Scientist: The target is sulfite reductase, dissimilatory-type subunit gamma, from Thermodesulfobacteriota: MEAFTIGNEVAEFSGDGYLLKPELWTEEMAQQIASHVGIANLSENHWVVIHYVRGYWDKNRTSPLISQVSRSTRFRLDQLQALFPMGLARGACRIAGLPKPDGCV

The starting minibinder is: QELSEEMLQDIFEMMRMLMEYLSGGGESGPATEEAKEQILSYMKNPEHFLQLKEYFMKNEEKREVFLSFLKYLKENQ

In silico complex, binder last:
Amino acid sequence: MEAFTIGNEVAEFSGDGYLLKPELWTEEMAQQIASHVGIANLSENHWVVIHYVRGYWDKNRTSPLISQVSRSTRFRLDQLQALFPMGLARGACRIAGLPKPDGCV
Amino acid sequence: QELSEEMLQDIFEMMRMLMEYLSGGGESGPATEEAKEQILSYMKNPEHFLQLKEYFMKNEEKREVFLSFLKYLKENQ
């Protein structure tokens, strides 16, 4: 749907808002995506989740289950909802520059 | 494809976490809906569903969590 300009670079996104080329992802890009989806500033707690889901995808080429995120980050379900009010798929994974999670159509 | 023991445990933990949160008066939201949908996606596969049923019959805690989730689904149709 959209292309974001970050400095002199243009990143392309799917119509659903997921980065088309995950290898182009940068933390600066993550901040721009977060602002677009309603998170004005990524806190340290946001980054813990973002880095976890991106590392999980690097290893497995899939999204983690929410229980796996909760266990690894030590955030409860209510904390994850507060960090990502739009959900982990549309929030954390999208901000992390990952492909759309399976089963989220 | 068969679910690993680790995956079965992670799905159980997700179900337990969701049901404890909701029964404790937690508000439903996108993260709780995602948890529900992740569980349902495994249950829609007949082979995975049979694996989950067998796994949840292992002890009383697992059975109670599974039954509470099924009741939750029925009441929220």

Colleague: The structures are computed, not measured, so every effect on binding is a prediction.

Scientist: What does changing the binder's Gly24 to Ala do in helix 1?

Colleague: The design is predicted to bind about as well, so the start remains the incumbent. Neither residue keeps in touch with the target.

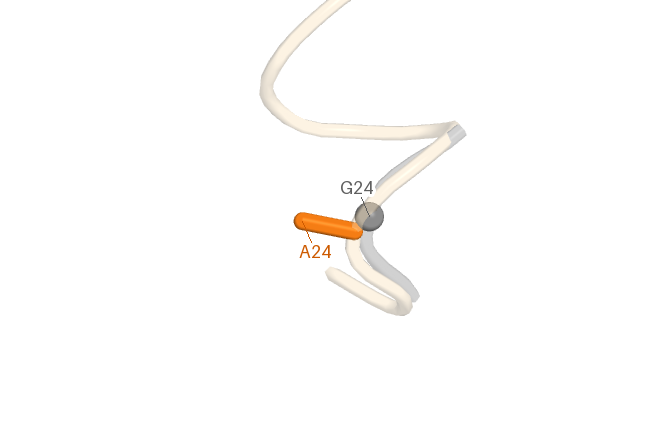
Gly24 to Ala, with no target residue in range; close-ups show old side chains in gray, new ones in orange and target residues in blue. Only one of the repeated predictions is pictured each time, with dashes for its possible hydrogen bonds; the description keeps to bonds found in a majority of the models.

Scientist: And Thr32 to Val, in helix 2?

Colleague: It comes out level in the prediction. Both similarly shaped side chains rest against the target's Leu77, suggesting the hydroxyl is dispensable.

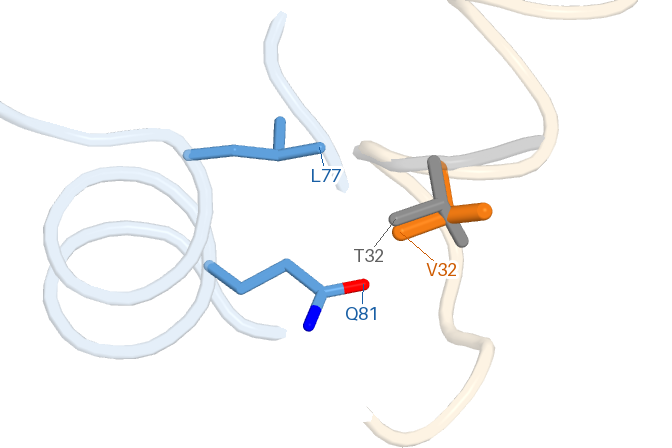
Thr32 to Val, with target Leu77 and Gln81.

Scientist: What about Gly29 to Asn, in the loop between those helices?

Colleague: That is predicted to bind worse. Glycine's backbone hydrogen-bonds to the target's Gln81, whereas asparagine only leans against it. The binder's Tyr21 and Glu27 also lose their bonds to Gln81, so the loop may need glycine's flexibility.

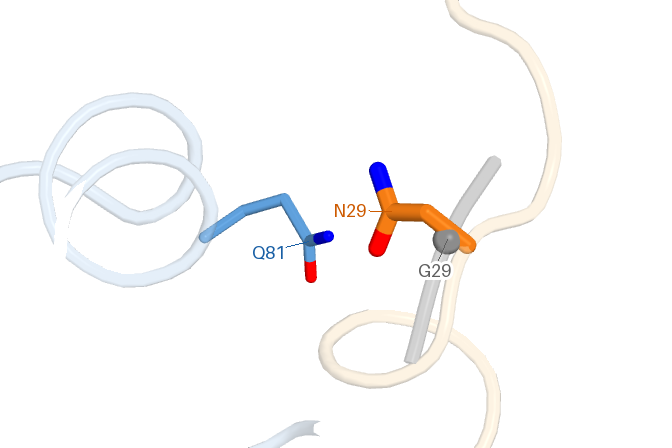
Gly29 to Asn, with target Gln81.

Scientist: Suppose Tyr21 to Phe in helix 1 accompanies Ala31 to Gly in helix 2?

Colleague: The pair comes out far behind in the prediction. Phenylalanine keeps tyrosine's contacts with target Leu77 and Asp78 but cannot hydrogen-bond to Gln81. Glycine trades alanine's packing against Gln81 for a backbone bond. Neither substitution can be blamed separately.

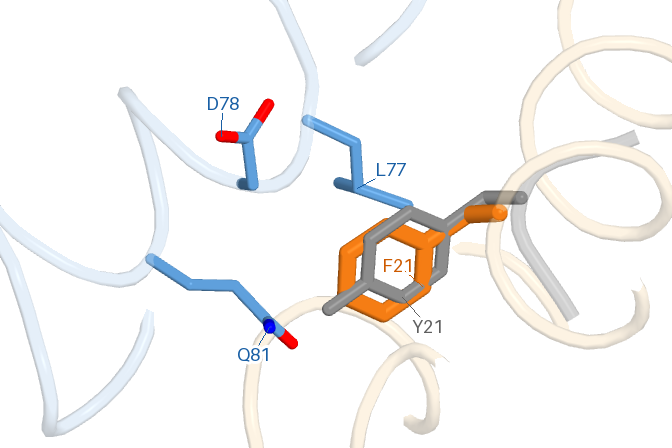
Tyr21 to Phe, with target Leu77, Asp78 and Gln81.

Scientist: How does Leu18 to Glu fare, in helix 1?

Colleague: It is predicted to bind far worse. Both residues merely graze the target's Leu77, so contacts don't explain it. Perhaps a charge disturbs the binder's own hydrophobic packing.

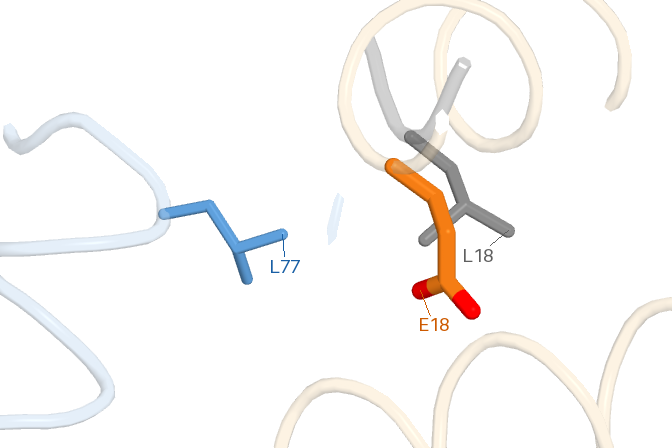
Leu18 to Glu, with target Leu77.

Scientist: And Tyr21 to Lys?

Colleague: This design falls far behind in the prediction and cannot be placed reliably on the target. Tyrosine lies against target Leu77 and Asp78 and bonds to Gln81. A charged lysine may cover that leucine poorly, despite the nearby aspartate.

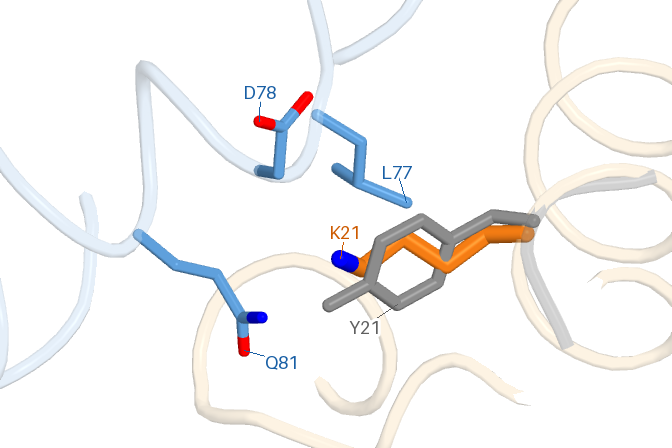
Tyr21 to Lys, overlaid on the earlier pose, with target Leu77, Asp78 and Gln81.

Scientist: What of Met14 to Phe in helix 1, with Ala35 to Gly in helix 2?

Colleague: Predicted binding is much worse, and the binder sits differently. Methionine nestles against target Leu65 and Ser67, and alanine brushes Ile66, but neither replacement holds a contact. The ring may fit badly, or glycine may weaken its helix.

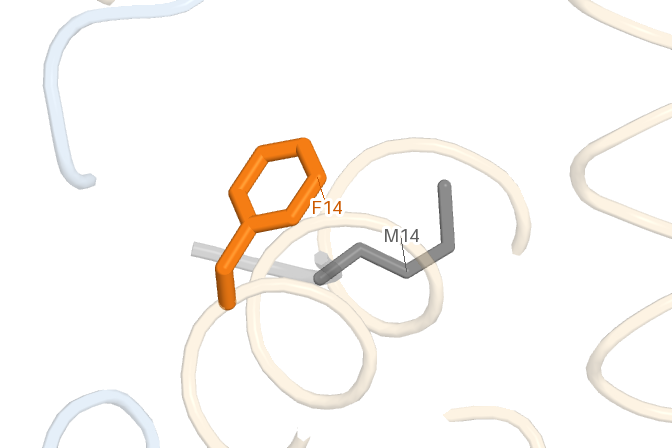
Met14 to Phe, with the old binder overlaid on the new pose and no target residue in range.

Scientist: What happens with Glu34 to Val, in helix 2?

Colleague: It comes out far behind in the prediction. Glutamate lies against target Gly87 and Leu88 and hydrogen-bonds to the backbone of Leu88 and Ala89. Valine touches Ile66 instead, and its side chain cannot form those bonds, which probably accounts for much of the loss.

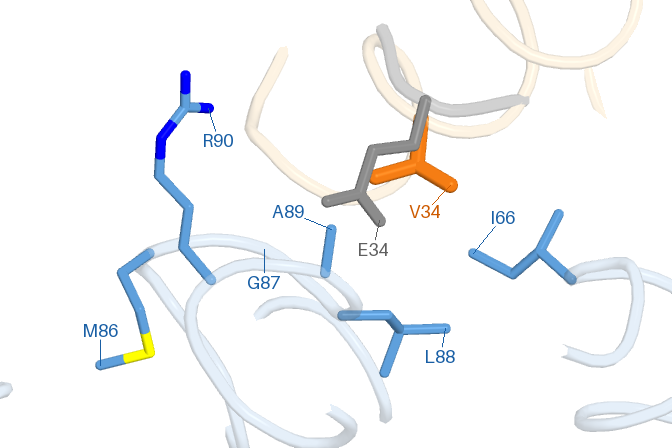
Glu34 to Val, with target Ile66 and Met86 through Arg90.

Scientist: And Glu34 to Gln?

Colleague: That is predicted to bind worse too, though less severely. Glutamine keeps the backbone bonds, but exchanges contact with target Gly87 for Ile66. Leu88 and Ala89 begin a target helix, where exposed backbone NH groups plausibly prefer a negative charge.

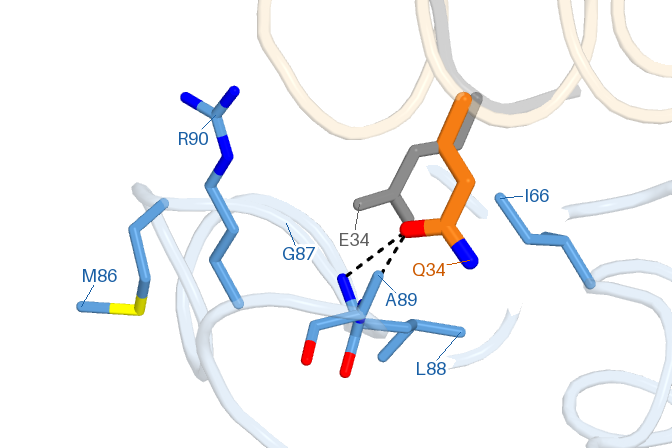
Glu34 to Gln, with target Ile66 and Met86 through Arg90.

Scientist: How about Ala35 to Gln with Tyr42 to Trp, both in helix 2?

Colleague: Together they are predicted to bind far worse. Glutamine presses against target Ile66, which alanine only skims, while tryptophan, like tyrosine, hardly reaches Leu65. The binder shifts, and its Met14, Glu27 and Thr32 lose contacts. Added bulk at either position could be responsible.

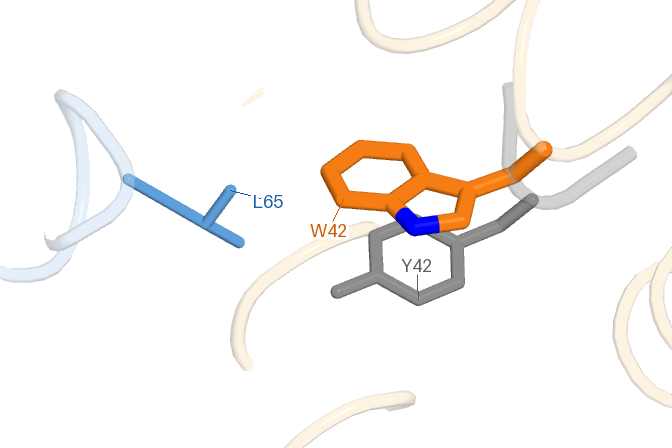
Tyr42 to Trp, with target Leu65.

Scientist: And Glu13 to Asn in helix 1, with Ala31 to Arg?

Colleague: The prediction puts this far behind, with no dependable binding arrangement. Glutamate has only marginal contact with target Ser67, while alanine fits against Gln81. Arginine might crowd that spot, but its effect isn't isolated.

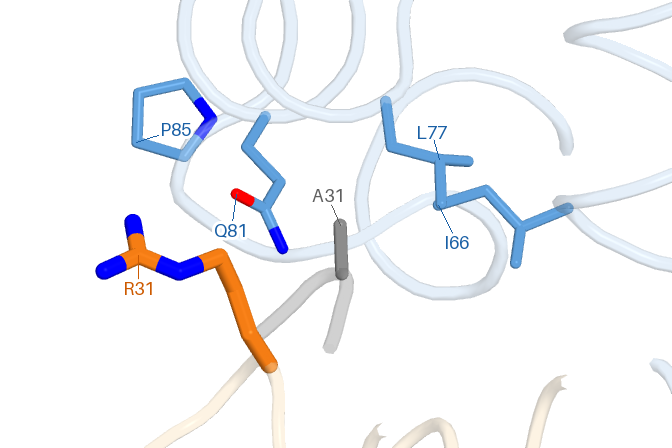
Ala31 to Arg, with target Ile66, Leu77, Gln81 and Pro85.

Scientist: What does Tyr42 to Phe do?

Colleague: It comes out ahead in the prediction and becomes the incumbent. Tyrosine's glancing touch on target Leu65 becomes proper packing. Without the hydroxyl, the ring presumably settles more easily against this hydrophobic side chain.

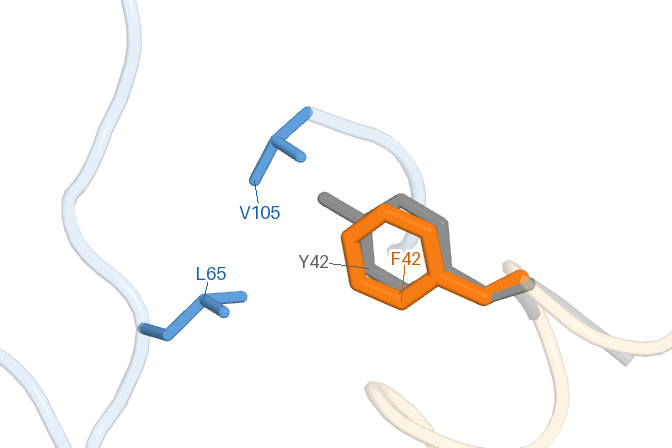
Tyr42 to Phe, with target Leu65 and Val105.

Scientist: With Phe42 kept, what about Glu2 to Pro, near the binder's N-terminus?

Colleague: Predicted binding is essentially unchanged, and the incumbent stays. Neither residue in this loop position engages the target.

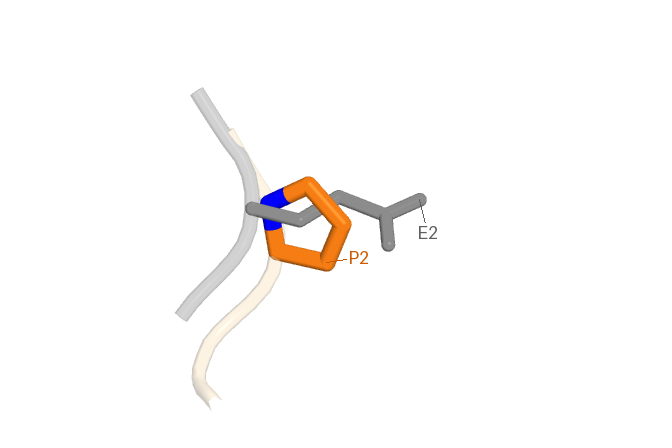
Glu2 to Pro, with no target residue in range.

Scientist: And Tyr21 to Met together with Ala35 to Thr?

Colleague: This design is predicted to bind better, and both substitutions join Phe42 in the new incumbent. Methionine gives up the hydrogen bond to target Gln81 but fits against Leu77, Asp78 and Gln81. Threonine lightly touches Leu77 as well as Ile66. The binder's Asp10 also trades packing against target Gln68 for Leu65 and gains a hydrogen bond to Ser67. Tyrosine's bond appears replaceable, though neither substitution earns the credit alone.

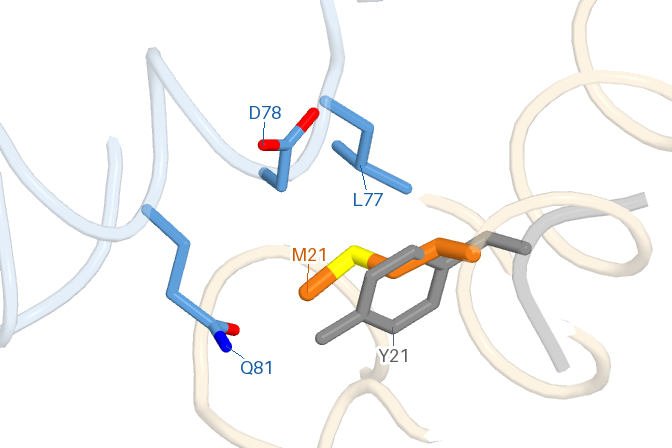
Tyr21 to Met, with target Leu77, Asp78 and Gln81.

Scientist: From there, how does Ala31 to Met fare?

Colleague: It lands far behind in the prediction. In the incumbent, alanine sits against target Gln81 and bonds to it through the backbone. Methionine has no lasting contact and the binder adopts another orientation, suggesting too little room for a long side chain.

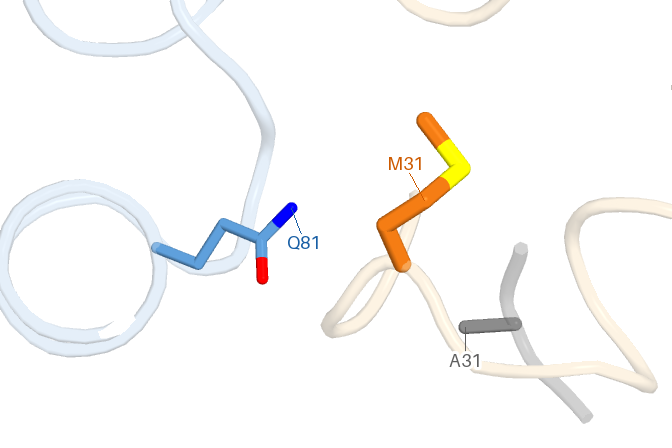
Ala31 to Met, with the old binder overlaid on the new pose and target Gln81 drawn.

Scientist: What about Glu27 to Tyr, in the connecting loop?

Colleague: The design is predicted to bind far worse, and its placement is uncertain. Glutamate bonds to target Gln81 through its backbone, which tyrosine could also do, so contacts leave this unexplained. The loop's shape may change.

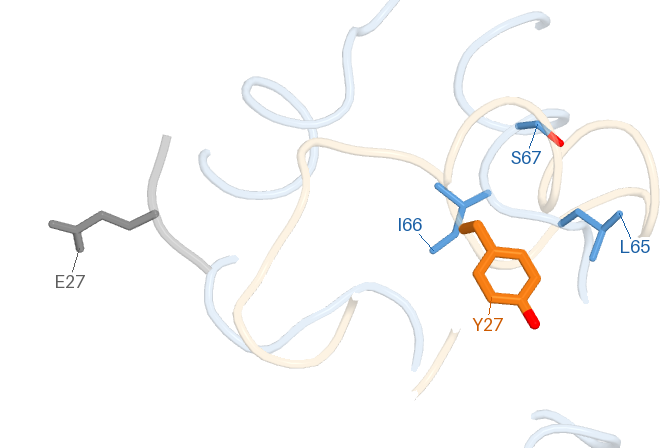
Glu27 to Tyr, overlaid on the earlier pose, with target Leu65, Ile66 and Ser67.

Scientist: And Met17 to Ser, in helix 1?

Colleague: It trails the incumbent by a wide margin in the prediction. Methionine spans target Ser67, Ser70 and Leu77, while serine reaches only Leu77, probably leaving a gap. The binder's Asp10 loses its hold on Leu65 and Ser67, and Glu6 replaces Glu13 in a salt bridge to target Arg71.

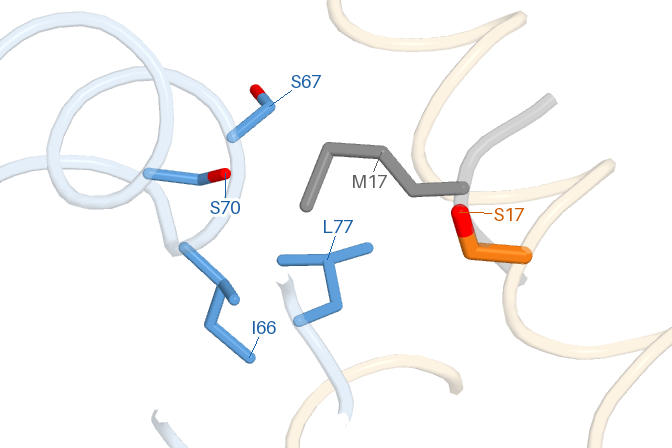
Met17 to Ser, with target Ile66, Ser67, Ser70 and Leu77.

Scientist: Which design is best overall?

Colleague: The one carrying Tyr21 to Met, Ala35 to Thr and Tyr42 to Phe, which is predicted to bind far better than the start, with a confidently modeled interface: QELSEEMLQDIFEMMRMLMEMLSGGGESGPATEETKEQILSFMKNPEHFLQLKEYFMKNEEKREVFLSFLKYLKENQ

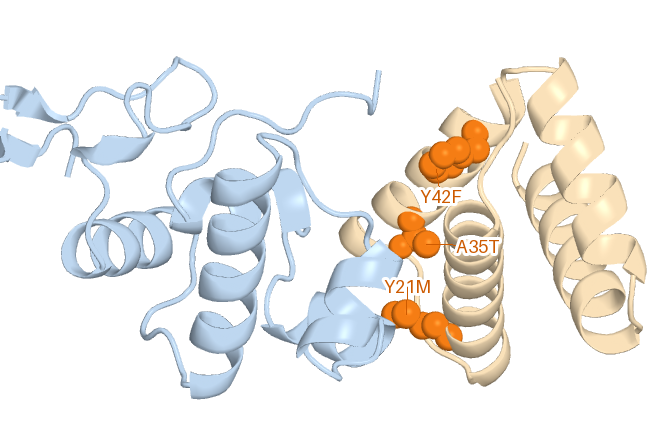
The final complex, with the target pale blue, the binder pale orange and side chains that differ from the start as orange spheres.

Scientist: So what does this target want from a binder?

Colleague: The predictions favor hydrophobic cover for the target's Leu65 and Leu77, supplied by the binder's Met14 and Phe42 at the former and Met17 and Met21 at the latter. They favor glutamate at binder position 34 for the target backbone at Leu88 and Ala89. Around target Gln81, they favor keeping the binder's Glu27, a flexible Gly29 and a small Ala31.

The modeled interface also pairs binder Asp10 and Glu13 with target Arg71, Gln38 with the Ile66 backbone, and Pro30 with Met86, though no design isolates their side chains' value. In the binder, the predictions argue against glutamate at 18, lysine at 21, a short polar residue at 17, bulk at 27, 29 or 31, and removing the charge at 34.